Substitutions in a Minibinder Against a Sesamum Gag-pol Polyprotein

The binder covered a mostly helical surface on a segment of the Gag-pol polyprotein from Sesamum, where phenylalanine, leucine, methionine and valine side chains lay among charged and polar ones. All structures and binding effects described here were predicted by computer, not measured in a laboratory.

Target sequence: MDKPLPQILSNGSSSDERETFERWHATTAKHTRNVATKEFFRTKTTERSSVPEHGVKMLSLVEKLEDLKVRLDNDTYIDVILQSLPPFYDPFIVNFNINGLEKSLNELINMLVKYEATTKKSTPSVLVG

Starting 90-residue binder: SEEGRKIAEELKRKYPEFDKDMVELFQFIEANDFTEKEAQIMFVQFLLMVMDNNPNLSMEALGLMAGLFLAWLEEYKPKRAARQAAAANQ

Predicted structure:
């Protein structure tokens, strides 16, 4: 069943139509913020850190922030790492998101190190006896 | 305090643009109406960039910047809630 998004809000609009319109606007605003965030950092970043170095920096930062009683959600740090990954890691990101399991920051970093090591070994020795 | 003053002096010496960059970040978050969670994500990304660009900054200097962000965030949250309440009445 295909239902078009309401184009006009009025005093007589149903609550379902208002909720649909508000959801559409919230989704659009989130997309706009995602694009703006990428643009903000694009001109300021020279990149260069490897994924293992980025992970170690993140762990050190988290430890210091906790010492200063600055508490952020665990998934905030995970999201930052995933968003910073170059395209080489796209298959990893898809698989990580599909599994949907709770992971610690440490577990994510270990998984990324393992993925890099396994994926960069593109030509293993032939050991068929 | 004396420790706080020394850390602030280190930050100004090693990263003289930090005030401008922090203000720019806060203005960017406000202009794009970031949720609290999105603002936190962006601040962590900002700190990682600062670490890359200024490898000689101490973790205490980064902590000072985090404190400034949190103080700003406490002011931002009610401001954003008021804007959203006003929009809901349109």
């Amino acid at each position: 069943m295909d239902k078009p998004l309401p184009q006009i809000l009025s005093n007589g609009s149903s609550s379902d139509e208002r909720e649909t319109f508000e959801r559409w606007h919230a989704t659009t605003a989130k997309h706009t913020r995602n694009v703006a965030t990428k643009e903000f950092f694009r001109t300021k970043t020279t990149e260069r850190s490897s994924v293992p170095e980025h992970g170690v920096k993140m762990l050190s930062l988290v430890e210091k922030l906790e010492d200063l009683k600055v508490r952020l959600d665990n998934d905030t740090y995970i999201d930052v790492i995933l968003q910073s990954l170059p395209p080489f890691y796209d298959p990893f990101i898809v698989n990580f998101n599909i599994n949907g399991l709770e992971k610690s920051l440490n577990e994510l970093i270990n998984m990324l190190v393992k993925y890099e090591a396994t994926t960069k070994k593109s030509t293993p020795s032939v050991l068929v006896g | 305090s004396e420790e706080g003053r020394k850390i602030a002096e280190e930050l100004k010496r090693k990263y003289p643009e930090f005030d401008k960059d922090m203000v720019e970040l806060f203005q960017f978050i406000e202009a794009n109406d970031f949720t609290e969670k999105e603002a936190q994500i962006m601040f962590v990304q900002f700190l990682l960039m600062v670490m890359d660009n200024n490898p000689n900054l101490s973790m205490e200097a980064l902590g000072l910047m985090a404190g400034l962000f949190l103080a700003w965030l406490e002011e931002y949250k009610p401001k954003r809630a008021a804007r959203q309440a006003a929009a809901a009445n349109q």

The binder's third helix made most of the contacts, flanked by its second and fourth. Each design added substitutions to the current lead, initially the starting binder, and was compared with that lead.

The first design combined F46V and L47V in the third helix, where Phe46 rested on target Phe41 and Leu47 on target Leu61. By the score it was about level with the starting binder, which stayed the lead. Each valine kept the same partner, suggesting that smaller hydrophobic side chains sufficed here.

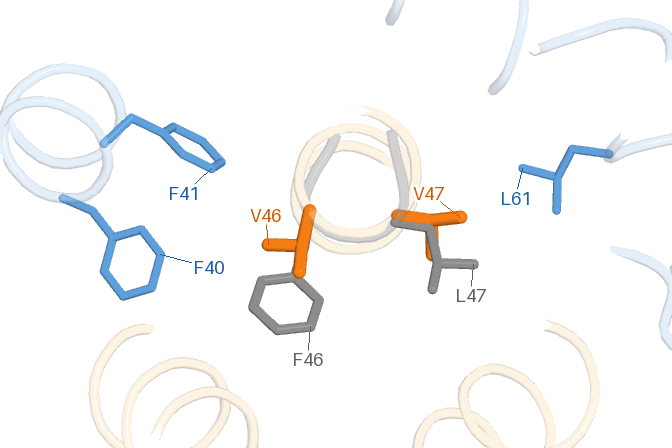
F46V and L47V near target Phe40, Phe41 and Leu61, with old side chains in gray, new ones in orange and target residues in blue. Each close-up shows one of several predicted models, with close polar atoms joined by dashes; the description keeps to bonds found in a majority of the models.

Q45R replaced a third-helix glutamine that lay against target Phe41 and Val80 and hydrogen-bonded to target Gln83. The model found binding about as likely as before, and the lead stood. Arginine kept the nonpolar contacts, plausibly through its long aliphatic stem, but lacked the hydrogen bond.

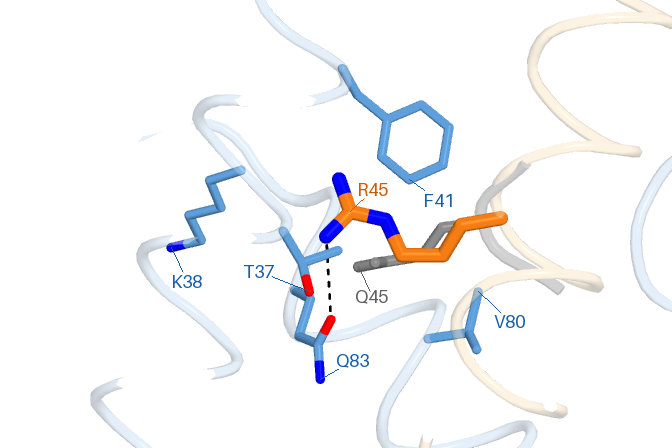
Q45R with target Phe41, Val80 and Gln83.

D33E and E38D came next. The binder's loop residue Asp33 only grazed target Arg33, while its Glu38 packed against that arginine and formed a salt bridge with it. The score was essentially unchanged, and neither was kept. Glu33 found no stable partner, and binder Asp52 lost its hydrogen bond to target Ser49. Asp38 gave up the packing but retained the salt bridge, perhaps the more useful interaction.

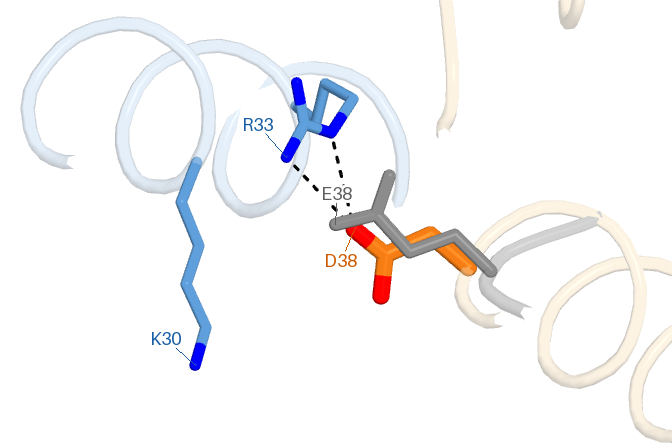
E38D with target Lys30 and Arg33.

F28I was paired with Q84K. Phe28, in the second helix, covered target Ala36, Thr37 and Phe40, whereas Gln84, in the fourth, had no lasting target contact. This design was superior by the score and became the current lead. Ile28 touched only Phe40, and Lys84 stayed clear of the target. Elsewhere, binder Asp21 gained packing and a salt bridge with target Lys44, and binder Phe46 reached target Phe40. The smaller residue may have let the helices settle differently, although neither substitution was tested alone.

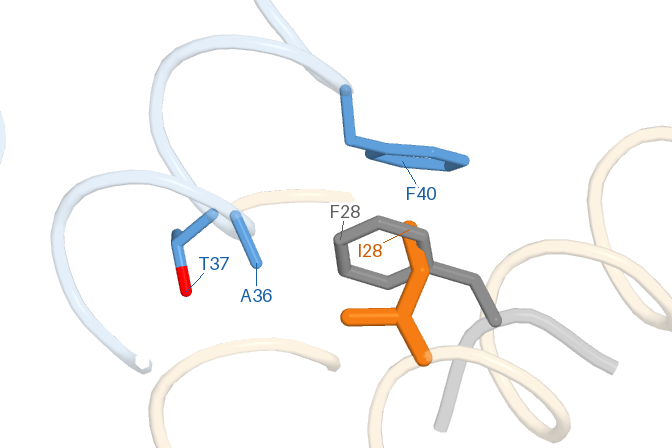
F28I with target Ala36, Thr37 and Phe40.

E60I altered a fourth-helix glutamate that had paired with target Lys64 in the starting complex but had no steady partner in the current lead. The design was neither superior nor inferior by the score and was set aside. Isoleucine also failed to engage the target, which probably explained the indifference.

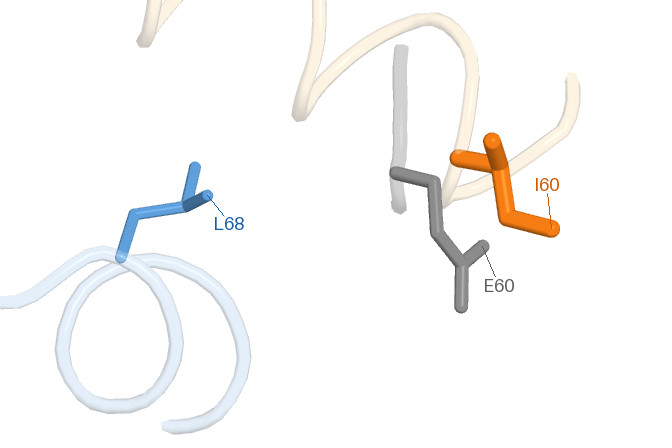
E60I with target Leu68.

Another design joined E24L to L48I. Glu24, in the second helix, lay on target Phe40 and made a salt bridge with target Lys44; Leu48, in the third, nestled against target His54, Lys57 and Met58. By the model, it was less likely to bind. Leu24 kept Phe40 but could not pair with the lysine, Ile48 lost Lys57, and binder Asn53 lost a hydrogen bond to the backbone of target Glu47. Either substitution could have been responsible.

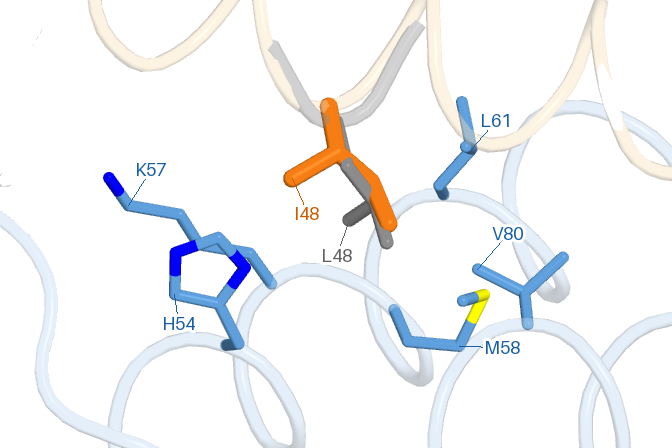
L48I with target His54, Lys57 and Met58.

E24I alone then replaced the same glutamate beside target Phe40 and Lys44. It proved inferior by the score. Isoleucine still touched Phe40, but the salt bridge and the Asn53 hydrogen bond disappeared again. With both hydrophobic replacements showing this pattern, the negative charge at position 24 appeared to matter.

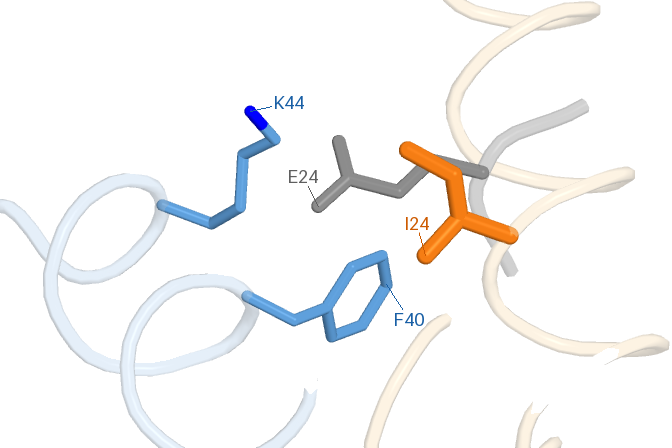
E24I with target Phe40 and Lys44.

A66L enlarged a fourth-helix alanine that only brushed target Leu65 and Val70. The model judged this design more likely to bind, and it became the current lead, retaining F28I and Q84K. Leu66 packed against both residues, and binder Met59 gained contact with target Leu61. The longer side chain probably filled hydrophobic space that a methyl group had left open.

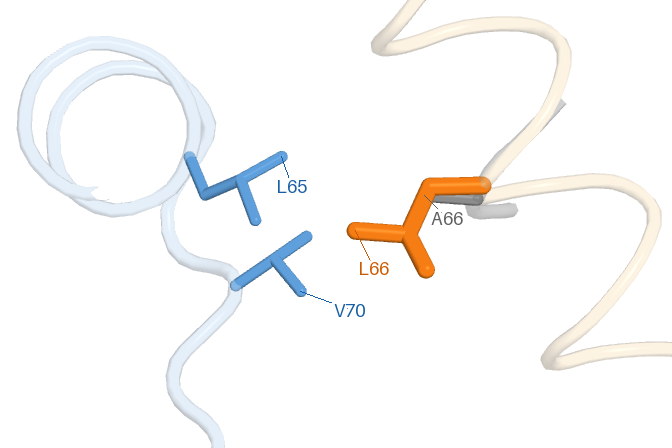
A66L with target Leu65 and Val70.

L25Y and L48P were made together. Leu25, in the second helix, leaned on target Phe40, and Leu48 on target His54, Lys57 and Met58. The result was far inferior by the score. The model could not place the binder reliably, so no new contacts could be read. Proline lacks the amide hydrogen needed for helical hydrogen bonding and may have distorted the third helix, though the bulkier tyrosine could also have contributed.

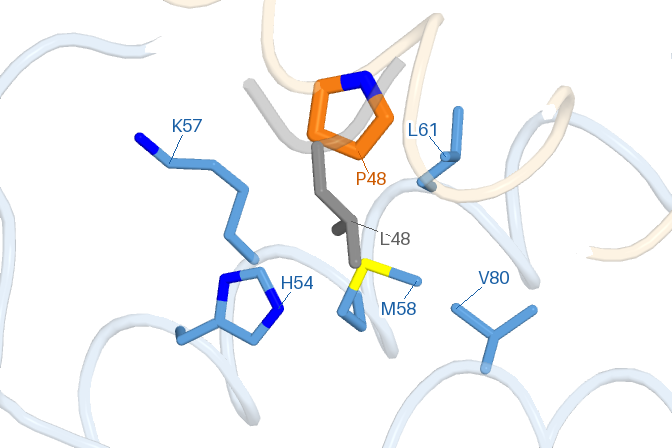
L48P with target His54, Lys57 and Met58.

M51K exchanged a third-helix methionine that lay along target Lys57. Binding became much less likely, by the model. Lys51 merely skimmed target Lys57 and Ser60, and binder Asp52 lost contact with target Glu47, although binder Lys37 gained a hydrogen bond to target Thr76. Methionine could pack on a lysine's hydrocarbon stem, whereas a second positive charge was presumably repelled.

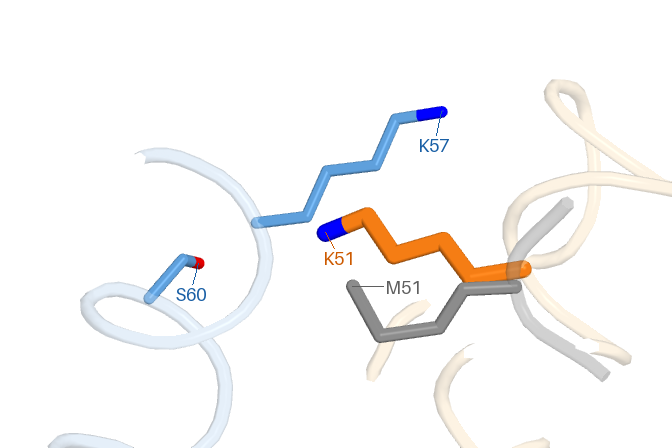
M51K with target Lys57 and Ser60.

Q45R returned alongside L48R. Gln45 now rested on target Phe41 and Val80, and Leu48 still met target His54, Lys57 and Met58. By the score the pair was far inferior, and no dependable binding arrangement emerged. Since Q45R had been tolerated earlier, suspicion fell on Arg48, which would have pushed a bulky charge into a largely nonpolar site near Lys57.

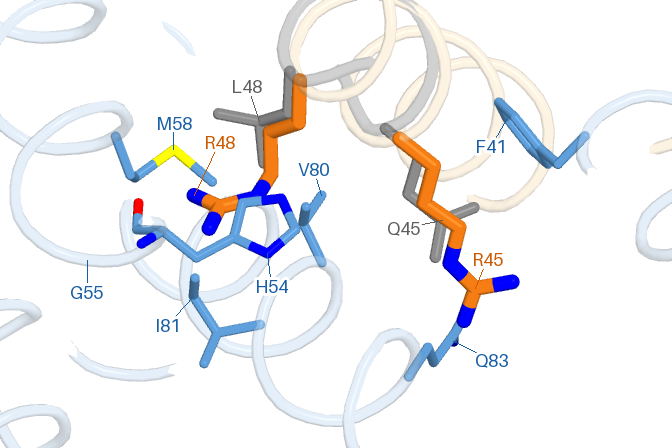
L48R and Q45R laid onto the earlier design's pose, with target Phe41, His54, Met58 and Val80.

Q45N was combined with M59D. Gln45 touched target Phe41 and Val80, while Met59, in the fourth helix, spanned target Ser60, Leu61 and Lys64. The model rated this design less likely to bind. Asn45 reached only Phe41, and Asp59 kept only Lys64, now with a salt bridge. Binder Met42, Met49 and Met51 also lost contacts. The new ion pair apparently did not repay the packing lost with the shorter side chains.

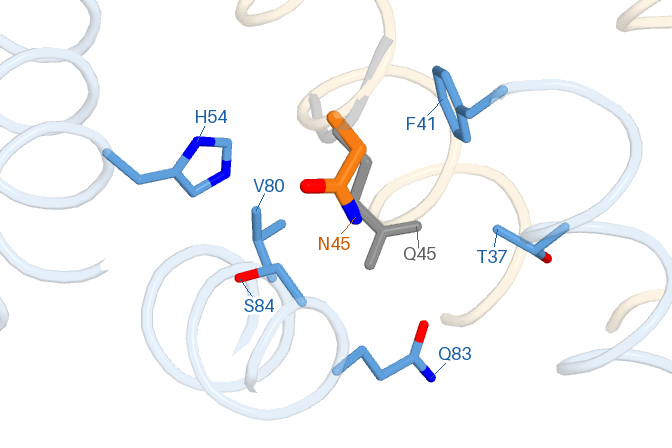
Q45N with target Phe41, Val80 and Gln83.

R13K was then paired with Q45R. Arg13, in the first helix, had no stable target contact, and Gln45 lay on target Phe41 and Val80. This design was far superior by the score and took over as the current lead. Lys13 remained unengaged, but Arg45 kept both partners, packed against target Gln83 and hydrogen-bonded to its backbone. Binder Leu66 traded target Val70 for Leu68. Arginine's reach offered a plausible explanation, yet Q45R alone had made little difference in the starting binder, so the gain may have depended on R13K or the substitutions inherited since.

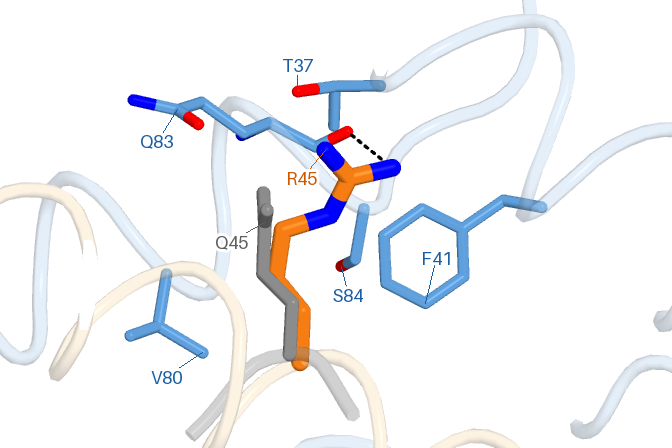
Q45R with target Phe41, Val80 and Gln83.

E38R and L70Q altered opposite edges of the interface. Glu38 held a salt bridge with target Arg33, and Leu70, in the fourth helix, packed against target Val70. The design was inferior by the score. Arg38 hydrogen-bonded to target Asn34 but brought a like charge close to Arg33, and Gln70 scarcely reached Val70. Binder Leu66 shifted back to that valine, while binder Leu48 and Met59 lost some packing. Repulsion and lost hydrophobic contact were both credible causes.

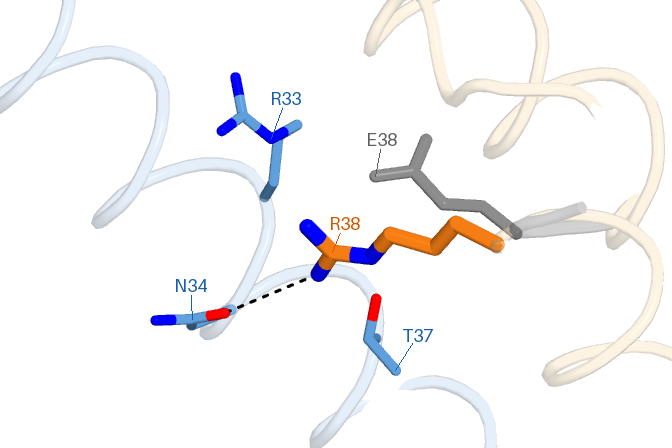
E38R with target Arg33, Asn34 and Thr37.

E24I was next combined with L48F. Glu24 still met target Phe40 and Lys44, and Leu48 now touched target Leu61 as well as His54, Lys57 and Met58. By the model, this design was much less likely to bind. Ile24 lacked the salt bridge, and Phe48 lay against Met58, Leu61 and target Val80, leaving His54 and Lys57. Contacts shifted elsewhere too. The drop exceeded that from E24I alone in an earlier lead, hinting that the aromatic ring fitted poorly.

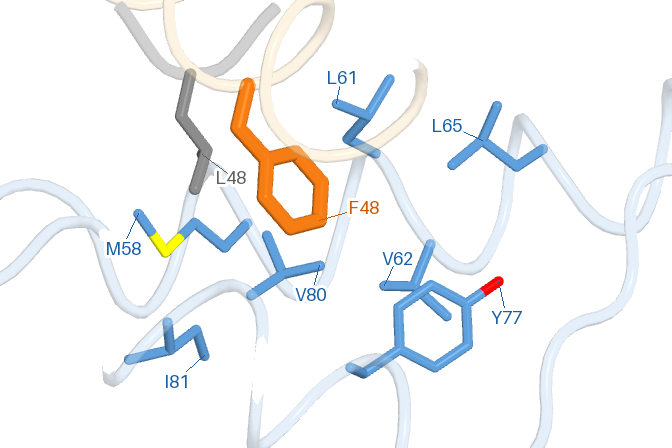
L48F with target Met58, Leu61 and Val80.

D52F replaced a third-helix aspartate that touched target Glu47, hydrogen-bonded to target Ser49 and formed a salt bridge with target Lys57. The score marked it as far inferior. Phe52 lay instead against target His54, Met58 and Ser84, while binder Ile41 and Val44 changed partners. The ring could supply neither polar bond and seemed to shift the helix.

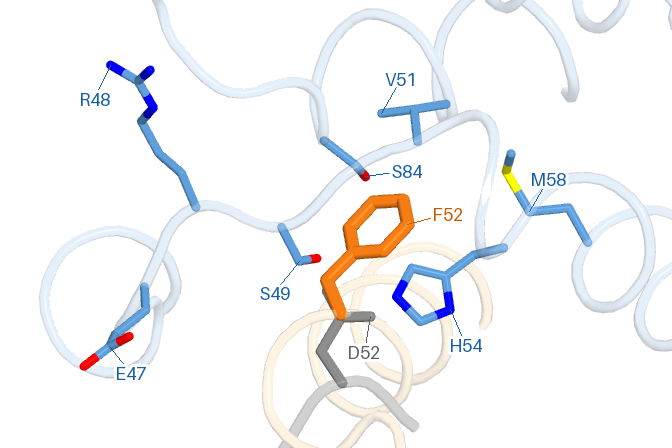
D52F with target Ser49, His54, Met58 and Ser84.

M59Q changed the methionine lying across target Ser60, Leu61 and Lys64. This design was less likely to bind, by the model. Gln59 made only glancing contact with target Lys64 and Asp67, and binder Asp52 lost its packing against target Glu47. Like aspartate, glutamine left Leu61, suggesting that position 59 needed a nonpolar side chain.

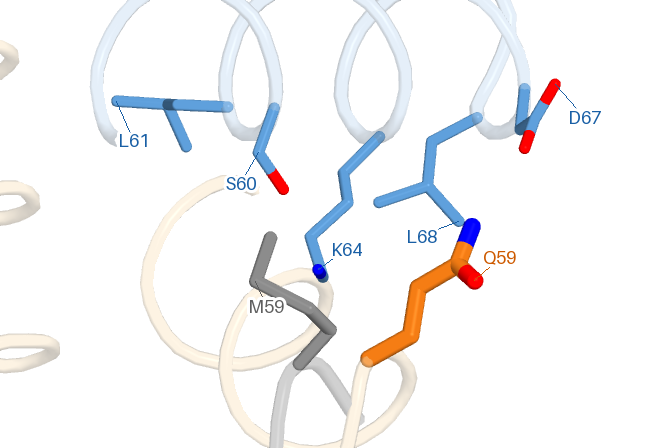
M59Q with target Ser60, Leu61, Lys64 and Asp67.

The best design overall carried R13K, F28I, Q45R, A66L and Q84K. It was far superior to the starting binder by the score, and its interface was predicted with confidence.

Final binder: SEEGRKIAEELKKKYPEFDKDMVELFQIIEANDFTEKEAQIMFVRFLLMVMDNNPNLSMEALGLMLGLFLAWLEEYKPKRAARKAAAANQ

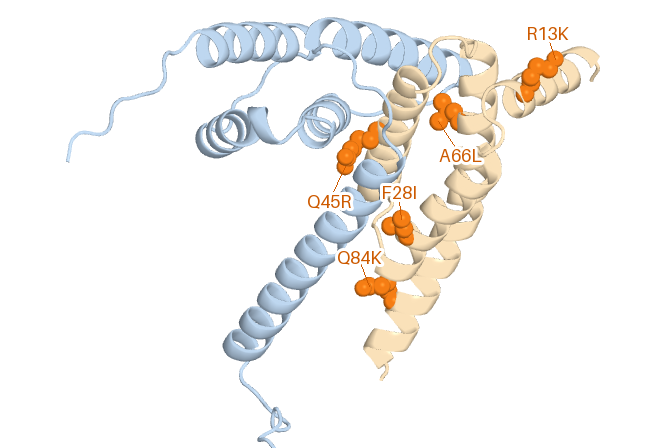
The final complex, with the target in pale blue, the binder in pale orange and side chains that differ from the start as orange spheres.

The predictions favored a hydrophobic center: binder Leu48 against target His54, Lys57, Met58 and Leu61, Met51 along target Lys57, Met59 over target Leu61, and Leu66 against target Leu65 and Leu68. Binder Ile28 sat on target Phe40, and Ile41, Met42 and Val44 covered the patch around target Phe41 and Val80, though these last three were never varied. Positions 46 and 47 tolerated valine, and position 60 mattered little. In the final sequence, position 45 suited an arginine long enough to reach the backbone of target Gln83.

Around that center, the model preferred acidic binder residues facing the target's basic ones: Glu24 at Lys44, glutamate or aspartate at position 38 beside Arg33, and Asp52 at Lys57 and Ser49. It disfavored hydrophobic replacements at 24 and 52, lysine at 51 and polar residues at 59. Every design that replaced Leu48, or combined arginine at 38 with glutamine at 70, was also predicted to be less likely to bind, although those substitutions were never tested singly.